# Reshaping a nanobody against a helix-turn-helix protein

Our target is a helix-turn-helix domain-containing protein from Hyphomonadaceae.

Target sequence: MTLDQSVRQTVREEVQRILAELLPKQDNEYLTTQQVAELTGLSVSFFEVGRSMSAPNQPPHMKVGRRVLYKRADVEAWLEDRRRG

Starting nanobody, numbered sequentially along the chain: QVQLVESGGGLVQAGGSLRLSCAASGSDLTIKSMGWYRQAPGKQRELVAVINFLGFIWYADSVEGRSTISSDNAKNTVYLQLSSLKPEDTAVYYCNAVLLVDEVTGDLEEYWGQGTQVTVSS

Co-folded model of the target and the binder:
């Protein structure tokens, strides 16, 4: 990882933190990509690459400025629809 | 230290099959998901298949119907069986794993293998 790539990653994380603080205090209603990864056990890369290639069978998302958010209910419904076991 | 070791790549004729394996090694691993990505020359990396600890399975359209992902949790190993191989499947295939690294915070970390070359000749 180059220094430039590391700086871009850090800036991205800081913007996500600021947006999370500006959104309404219903903590479980809207999730960042990292929070979705934690909820599902899937990687941030799964969701980021899936969006980049417009992959099918991804949870719905919304854009707020340059950032991507998910409704928790949509992610949980997506997981339940594909759960095995 | 966590290492992902891929195997099973190589040169195969179109219409053939391959089975890729990836084993995660290290102490006290709590794996939440494993999967496969690939990258062909001059293209961006793409998802191929993913399996998580709850049995969720995901396939890219390009391999749906001719691939099977499975896991052996006792061995911390994920497998990808590809059949009806096409020249466009030629790529470096990368194993990916997501581990729980802090049970208190719920923090996850993502790990990558070094990649294994798959070449499909016409």
């Amino acid at each position: 990882m180059t220094l430039d790539q590391s700086v871009r990653q850090t800036v991205r994380e800081e913007v996500q933190r600021i947006l999370a603080e500006l959104l309404p205090k219903q903590d479980n209603e809207y999730l960042t990509t990292q929070q979705v990864a934690e909820l599902t056990g899937l990687s941030v890369s799964f969701f980021e690459v899936g969006r980049s290639m417009s992959a099918p069978n991804q949870p719905p998302h919304m854009k707020v400025g340059r950032r991507v958010l998910y409704k928790r209910a949509d992610v949980e419904a997506w997981l339940e629809d594909r759960r095995r076991g | 230290q966590v290492q992902l070791v891929e195997s099973g790549g190589g040169l195969v004729q179109a219409g053939g099959s391959l089975r890729l394996s990836c084993a995660a090694s290290g102490s006290d691993l709590t794996i939440k998901s494993m999967g496969w990505y690939r990258q062909a020359p001059g293209k961006q990396r793409e998802l191929v298949a993913v399996i998580n600890f709850l049995g969720f399975i995901w396939y890219a359209d390009s391999v749906e119907g001719r691939s099977t992902i499975s896991s052996d949790n006792a061995k911390n190993t994920v497998y990808l069986q590809l059949s009806s191989l096409k020249p466009e499947d030629t790529a470096v295939y990368y194993c990916n794993a997501v581990l729980l690294v802090d049970e208190v915070t719920g923090d996850l970390e993502e790990y990558w293998g070094q990649g294994t070359q798959v070449t499909v000749s016409s």

Every structure and binding outcome here is a computed prediction, and none comes from an assay.

## 1. E110L

We begin in the binder's CDR3 with E110L. Glu110 hydrogen-bonds to target Ser43 and Ser45. When leucine is introduced, the predicted complex is weaker. No reliable pose emerges, but leucine cannot make those bonds, which is the likely cost. The starting design remains our reference, the best so far.

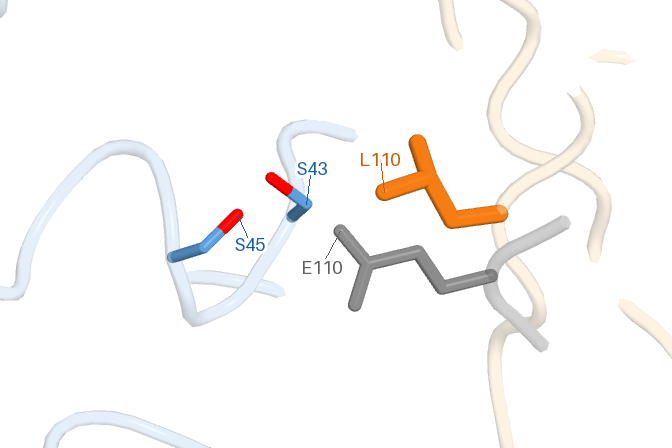
E110L, with the old side chain in gray, the new one in orange, and target Ser43 and Ser45 in blue. Here and below, any dashes link polar atoms that lie close in one sampled model; the text counts only contacts that most of the models share.

## 2. F53M

Next is F53M in CDR2, where Phe53 only grazes target Thr40 and Gly41. For this variant, we'd expect stronger binding than the reference's. Methionine makes no lasting contact with the target, so the contacts don't explain the gain. We carry F53M forward.

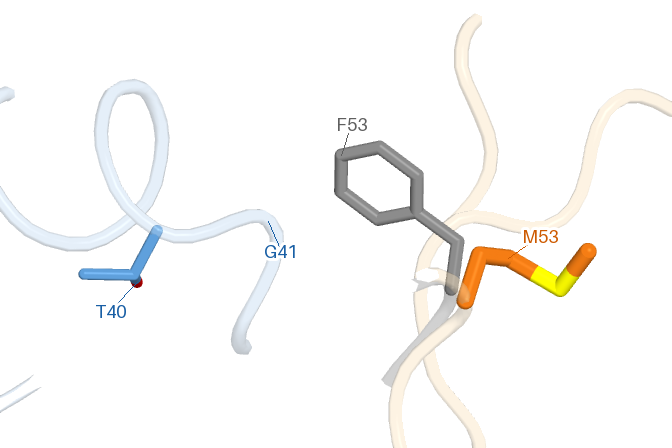
F53M beside target Thr40 and Gly41.

## 3. N52L and L54W

Now two CDR2 replacements, N52L and L54W. Asn52 hydrogen-bonds to the backbone of target Thr40, and Leu54 brushes target Arg83. The prediction is greatly weakened binding. The variant has no dependable pose. A lost hydrogen bond or added bulk could be responsible, and we keep neither replacement.

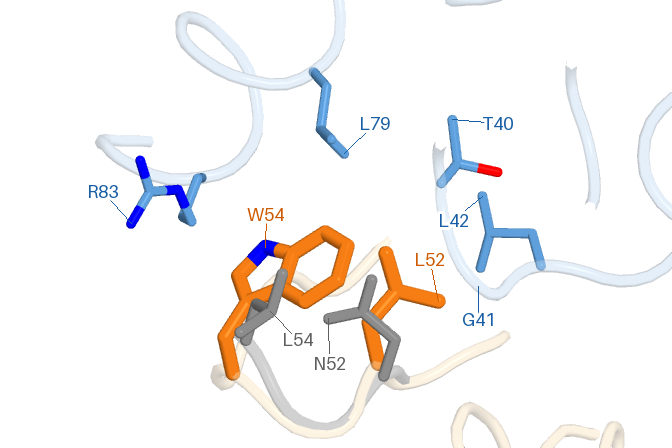
N52L and L54W laid onto the reference pose, near target Thr40, Leu42 and Arg83.

## 4. V98A

V98A shortens a CDR3 side chain that rests against target Ser43. With alanine in place, predicted binding rises sharply.

Ala98 still touches that serine. Binder Asn96 gains a hydrogen bond to it, while binder Glu110 loses its hold there, and the backbone of binder Leu108 now bonds to target Gln34 and Glu38. The smaller side chain plausibly lets the loop settle closer. V98A joins the reference.

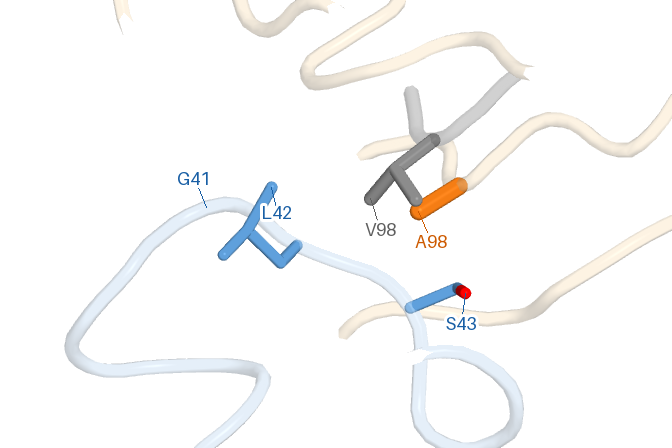
V98A beside target Gly41, Leu42 and Ser43.

## 5. N52R

Back in CDR2, N52R replaces the asparagine that bonds to the target's Thr40 backbone and lies against its Leu42. The modelled interface binds far worse. We get no trustworthy pose; arginine may be too long for the space, and its charge may be unwelcome near target Arg83. The reference stands.

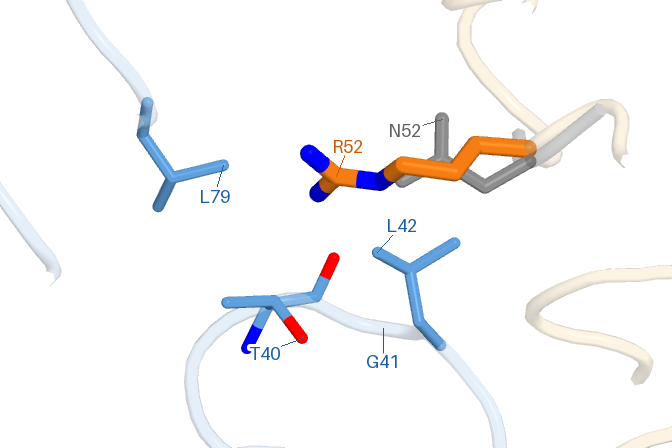
N52R laid onto the reference pose, near target Thr40, Gly41, Leu42 and Leu79.

## 6. N52D and D107K

N52D changes that same asparagine. It comes with D107K in CDR3, where Asp107 forms a salt bridge with target Arg8 but also sits near the negative charge of target Glu38. When both are introduced, the predicted complex is tighter.

Asp52 trades the asparagine's contacts for a salt bridge with target Arg83, and binder Leu54 now rests against that arginine. Lys107 gives up the old salt bridge and only skims target Glu38, but presumably relieves the repulsion. Either replacement could be helping, and both enter the reference.

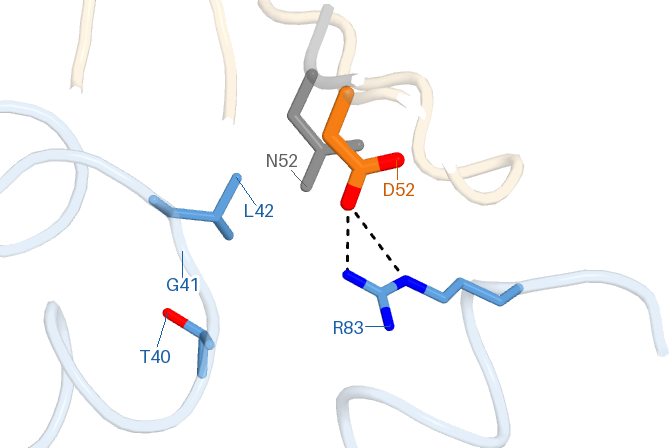
N52D with target Thr40, Gly41, Leu42 and Arg83.

## 7. A98N and V104R

A98N and V104R both lie in CDR3. Ala98 touches target Ser43, while Val104 has no regular partner. Here we'd expect weaker binding than the reference's.

Arg104 finds no partner either. Asn98 adds hydrogen bonds to the target backbone at Gly41 and Leu42, yet binder Leu108 loses its bonds to target Gln34 and Glu38. The larger residue at 98 may be displacing the loop, so new hydrogen bonds need not mean a net gain. We keep neither replacement.

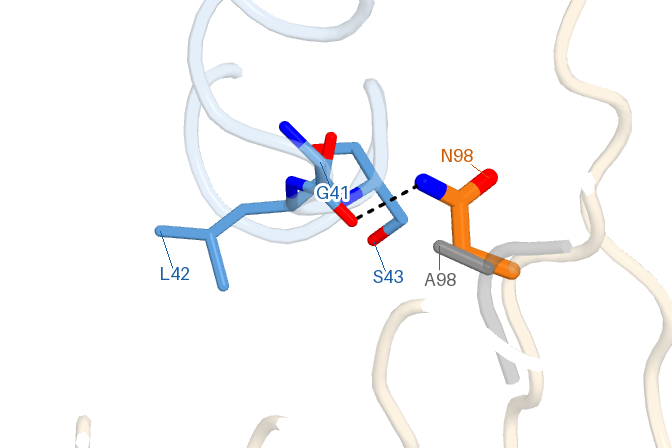
A98N beside target Gly41, Leu42 and Ser43.

## 8. A98V and K107E

Staying in CDR3, A98V restores valine beside target Ser43, and K107E reverses the charge that skims target Glu38. The computed call is much weaker binding. There is no reliable pose, but this undoes the helpful trimming at 98 and returns an acid to 107, so both may contribute. The reference is unchanged.

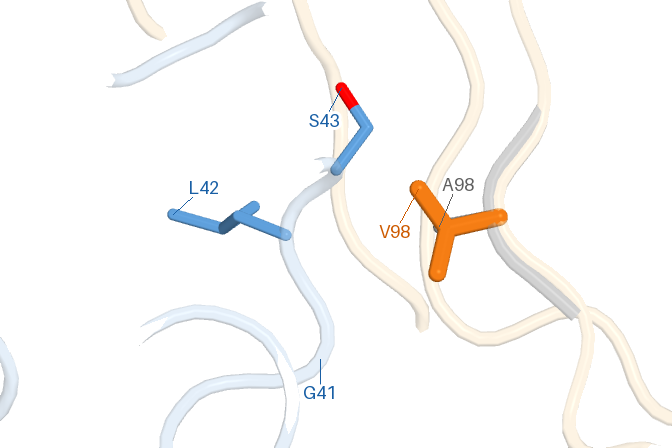
A98V laid onto the reference pose, beside target Gly41, Leu42 and Ser43.

## 9. K107I

K107I, on its own, makes that lysine near target Glu38 hydrophobic. With isoleucine in place, predicted binding falls. Ile107 only brushes target Arg12 and Glu38, while binder Tyr37 and Gln44 lose their hydrogen bonds to target Ser43 and Ser52, respectively. Positive charge seems useful here even with little direct contact. Lysine stays.

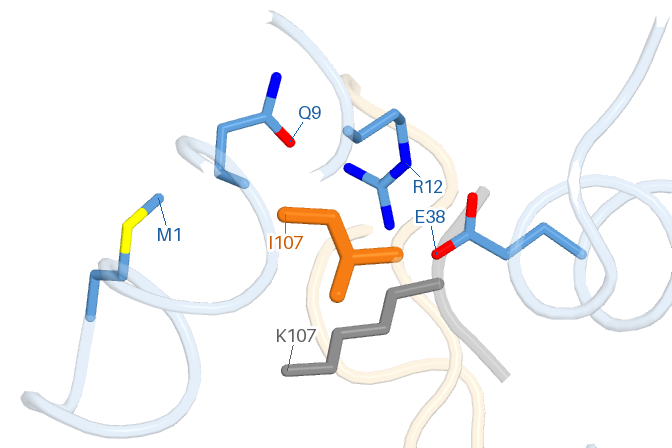
K107I with target Met1, Gln9, Arg12 and Glu38.

## 10. S33K and L54H

This variant pairs S33K in CDR1 with L54H in CDR2. Ser33 hydrogen-bonds to the target's Gly41 backbone and touches its Leu42; Leu54 rests on target Arg83. The interface is predicted to bind far worse. Without a credible pose, we can only suspect that lysine crowds the serine's site, and histidine may share the blame. Neither is retained.

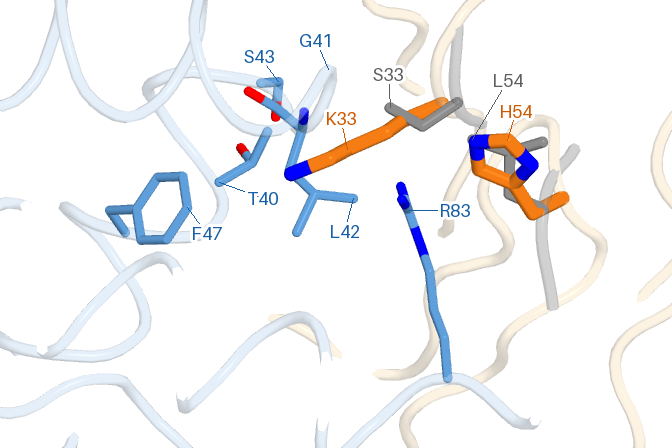
S33K and L54H laid onto the reference pose, near target Gly41, Leu42 and Arg83.

## 11. L54W and G106D

L54W enlarges the CDR2 leucine on target Arg83, and G106D replaces a CDR3 glycine that grazes target Glu38. When they are introduced, the modelled complex is weaker.

Both new residues make only glancing contact with those partners, and binder Phe56 leaves target Leu42 and Phe46. Tryptophan may disturb CDR2 packing, or aspartate may be repelled by the glutamate. We stay with the reference.

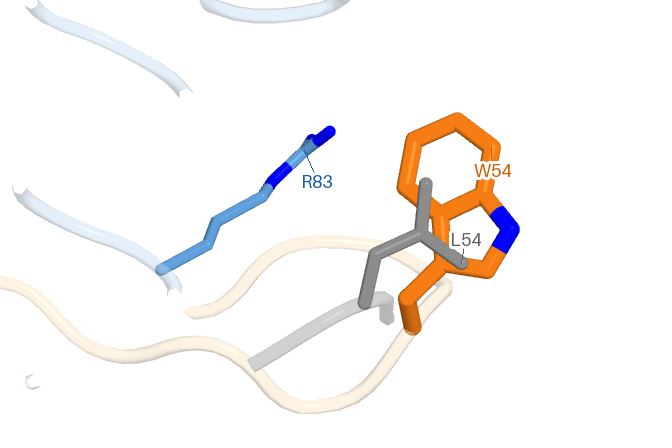
L54W beside target Arg83.

## 12. E110L

E110L returns, this time in our current reference. Here Glu110 lies against target Ser43 and hydrogen-bonds to both the side chain and backbone of target Ser45. We'd expect this variant to bind far more weakly. Again no pose is reliable, and again the likely reason is that leucine cannot accept hydrogen bonds through its side chain. Glutamate stays.

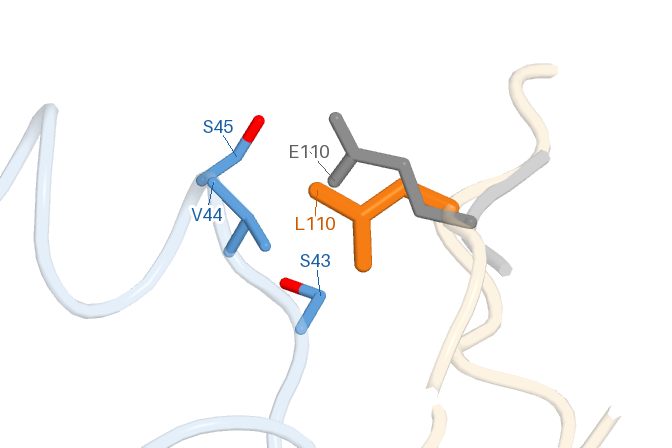
E110L laid onto the reference pose, beside target Ser43, Val44 and Ser45.

## 13. S33M

S33M changes only the CDR1 serine that meets target Gly41 and Leu42. The prediction is a large loss of binding, with no convincing pose. Methionine, like lysine earlier, is long and lacks the hydroxyl, which suggests a snug site suited to a small hydrogen-bonding residue. We keep serine.

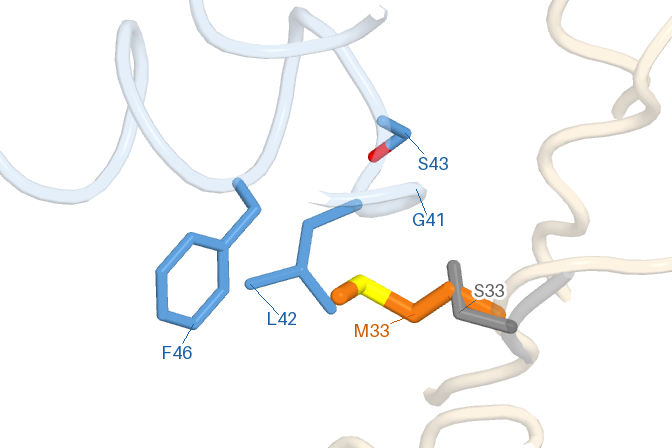
S33M laid onto the reference pose, near target Gly41, Leu42, Ser43 and Phe46.

## 14. F56P

Now consider F56P in CDR2. Phe56 nestles among target Leu42, Phe46, Trp78, Leu79 and Arg82. With proline in place, computed binding drops.

Pro56 touches only target Arg83, while binder Trp58 picks up target Leu42, Trp78 and Arg82. Proline probably cannot cover this largely hydrophobic patch, and the tryptophan seems to compensate only partly. The reference holds.

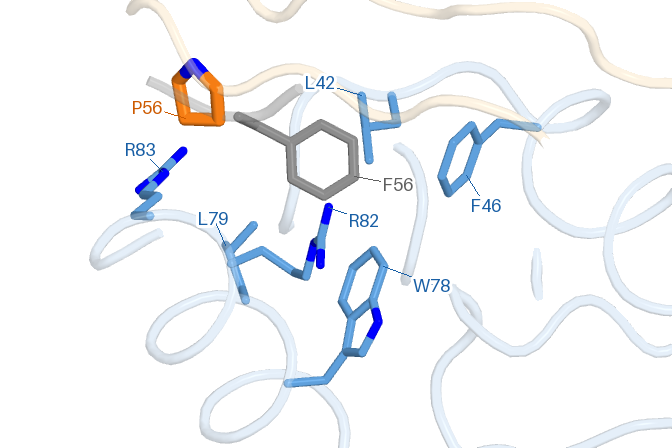
F56P with target Leu42, Phe46, Trp78, Leu79, Arg82 and Arg83.

## 15. F56W and I57Y

F56W puts a larger ring on that patch, and I57Y replaces its neighbor, which brushes target Arg82. The modelled interface binds about the same. Trp56 keeps the phenylalanine's partners except target Leu79, and Tyr57 makes no stable contact. Another aromatic residue apparently serves at 56, but without a gain we keep the reference.

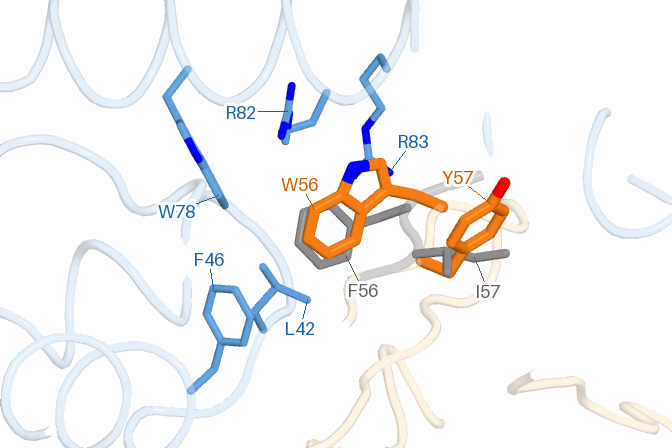
F56W and I57Y, with the old binder laid onto the new pose, near target Leu42, Phe46, Trp78 and Arg82.

## 16. I57T and E110D

I57T changes the CDR2 isoleucine near target Arg82, while E110D shortens the CDR3 acid on target Ser43 and Ser45. When both are introduced, the predicted complex is weaker.

Thr57 has no lasting contact. Asp110 keeps the glutamate's contacts and adds a bond to the target's Val44 backbone, but binder Phe56 loses target Leu42, Phe46 and Trp78. The shorter acid may shift the binder, or threonine may unsettle CDR2. We take neither forward.

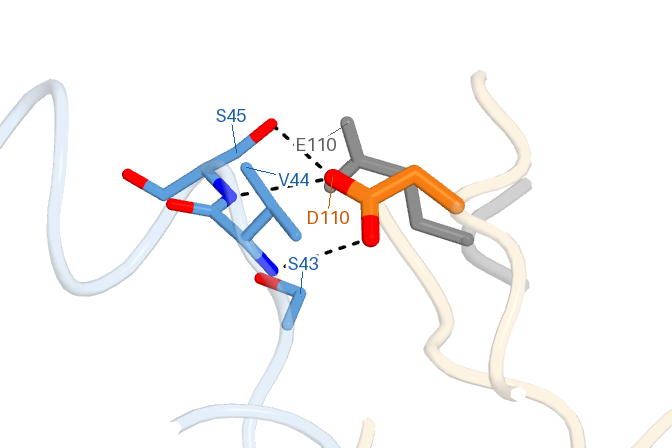
E110D beside target Ser43, Val44 and Ser45.

## 17. K107R

K107R exchanges the CDR3 lysine skimming target Glu38 for another positive residue. We'd expect binding on par with the reference's. Arg107 touches that glutamate just as lightly, and the backbone of binder Ile57 gains a hydrogen bond to target Arg82. Charge seems to matter more here than shape. Lysine stays.

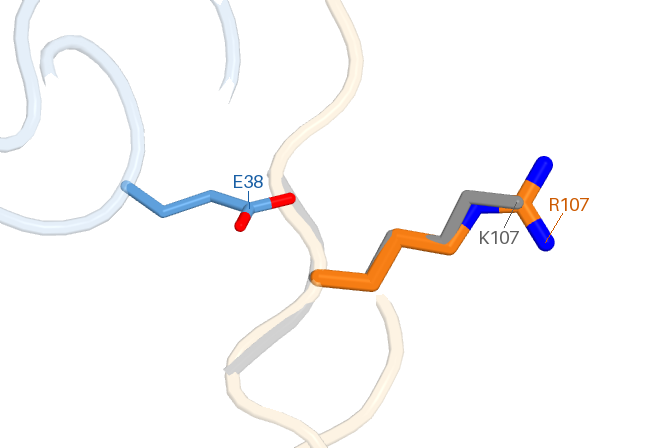
K107R beside target Glu38.

## What this target wants

Our best design is variant 6, carrying N52D, F53M, V98A and D107K. It has a confidently modelled interface and is predicted to bind far better than the start.

Final sequence: QVQLVESGGGLVQAGGSLRLSCAASGSDLTIKSMGWYRQAPGKQRELVAVIDMLGFIWYADSVEGRSTISSDNAKNTVYLQLSSLKPEDTAVYYCNAALLVDEVTGKLEEYWGQGTQVTVSS

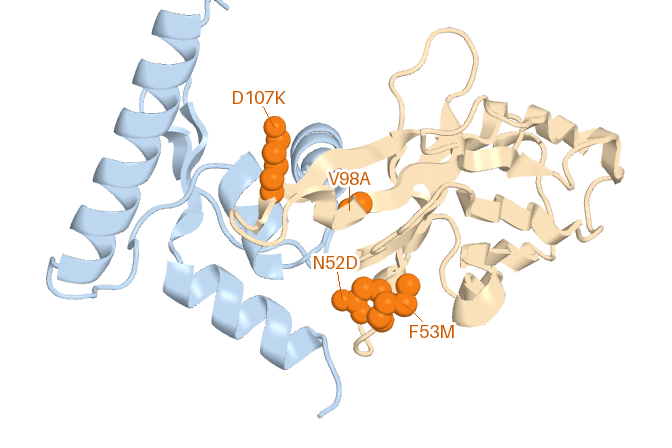
The final complex, with the target in pale blue, the binder in pale orange, and side chains that differ from the start as orange spheres.

Along the target's stretch from Gly41 to Ser45, the predictions favor a close, largely polar fit: a small hydrogen-bonding serine at binder position 33, a compact alanine at 98, and glutamate at 110. On the hydrophobic patch around target Leu42, Phe46 and Trp78, they favor an aromatic residue at binder position 56. Binder Tyr37, Trp58 and Leu108 also carry the modelled interface, though no variant replaces them.

They also favor complementary charges: lysine or arginine at binder position 107 near target Glu38, and probably aspartate at 52 facing target Arg83, although that replacement is never tested alone. Methionine at binder position 53 helps for reasons the contacts don't reveal.

In the binder, the predictions argue against long side chains at 33, arginine at 52, proline at 56, and hydrophobic replacements for the charges at 107 and 110. Residues larger than alanine at 98 look unfavorable too. So does replacing Leu54, though we only see that alongside other changes.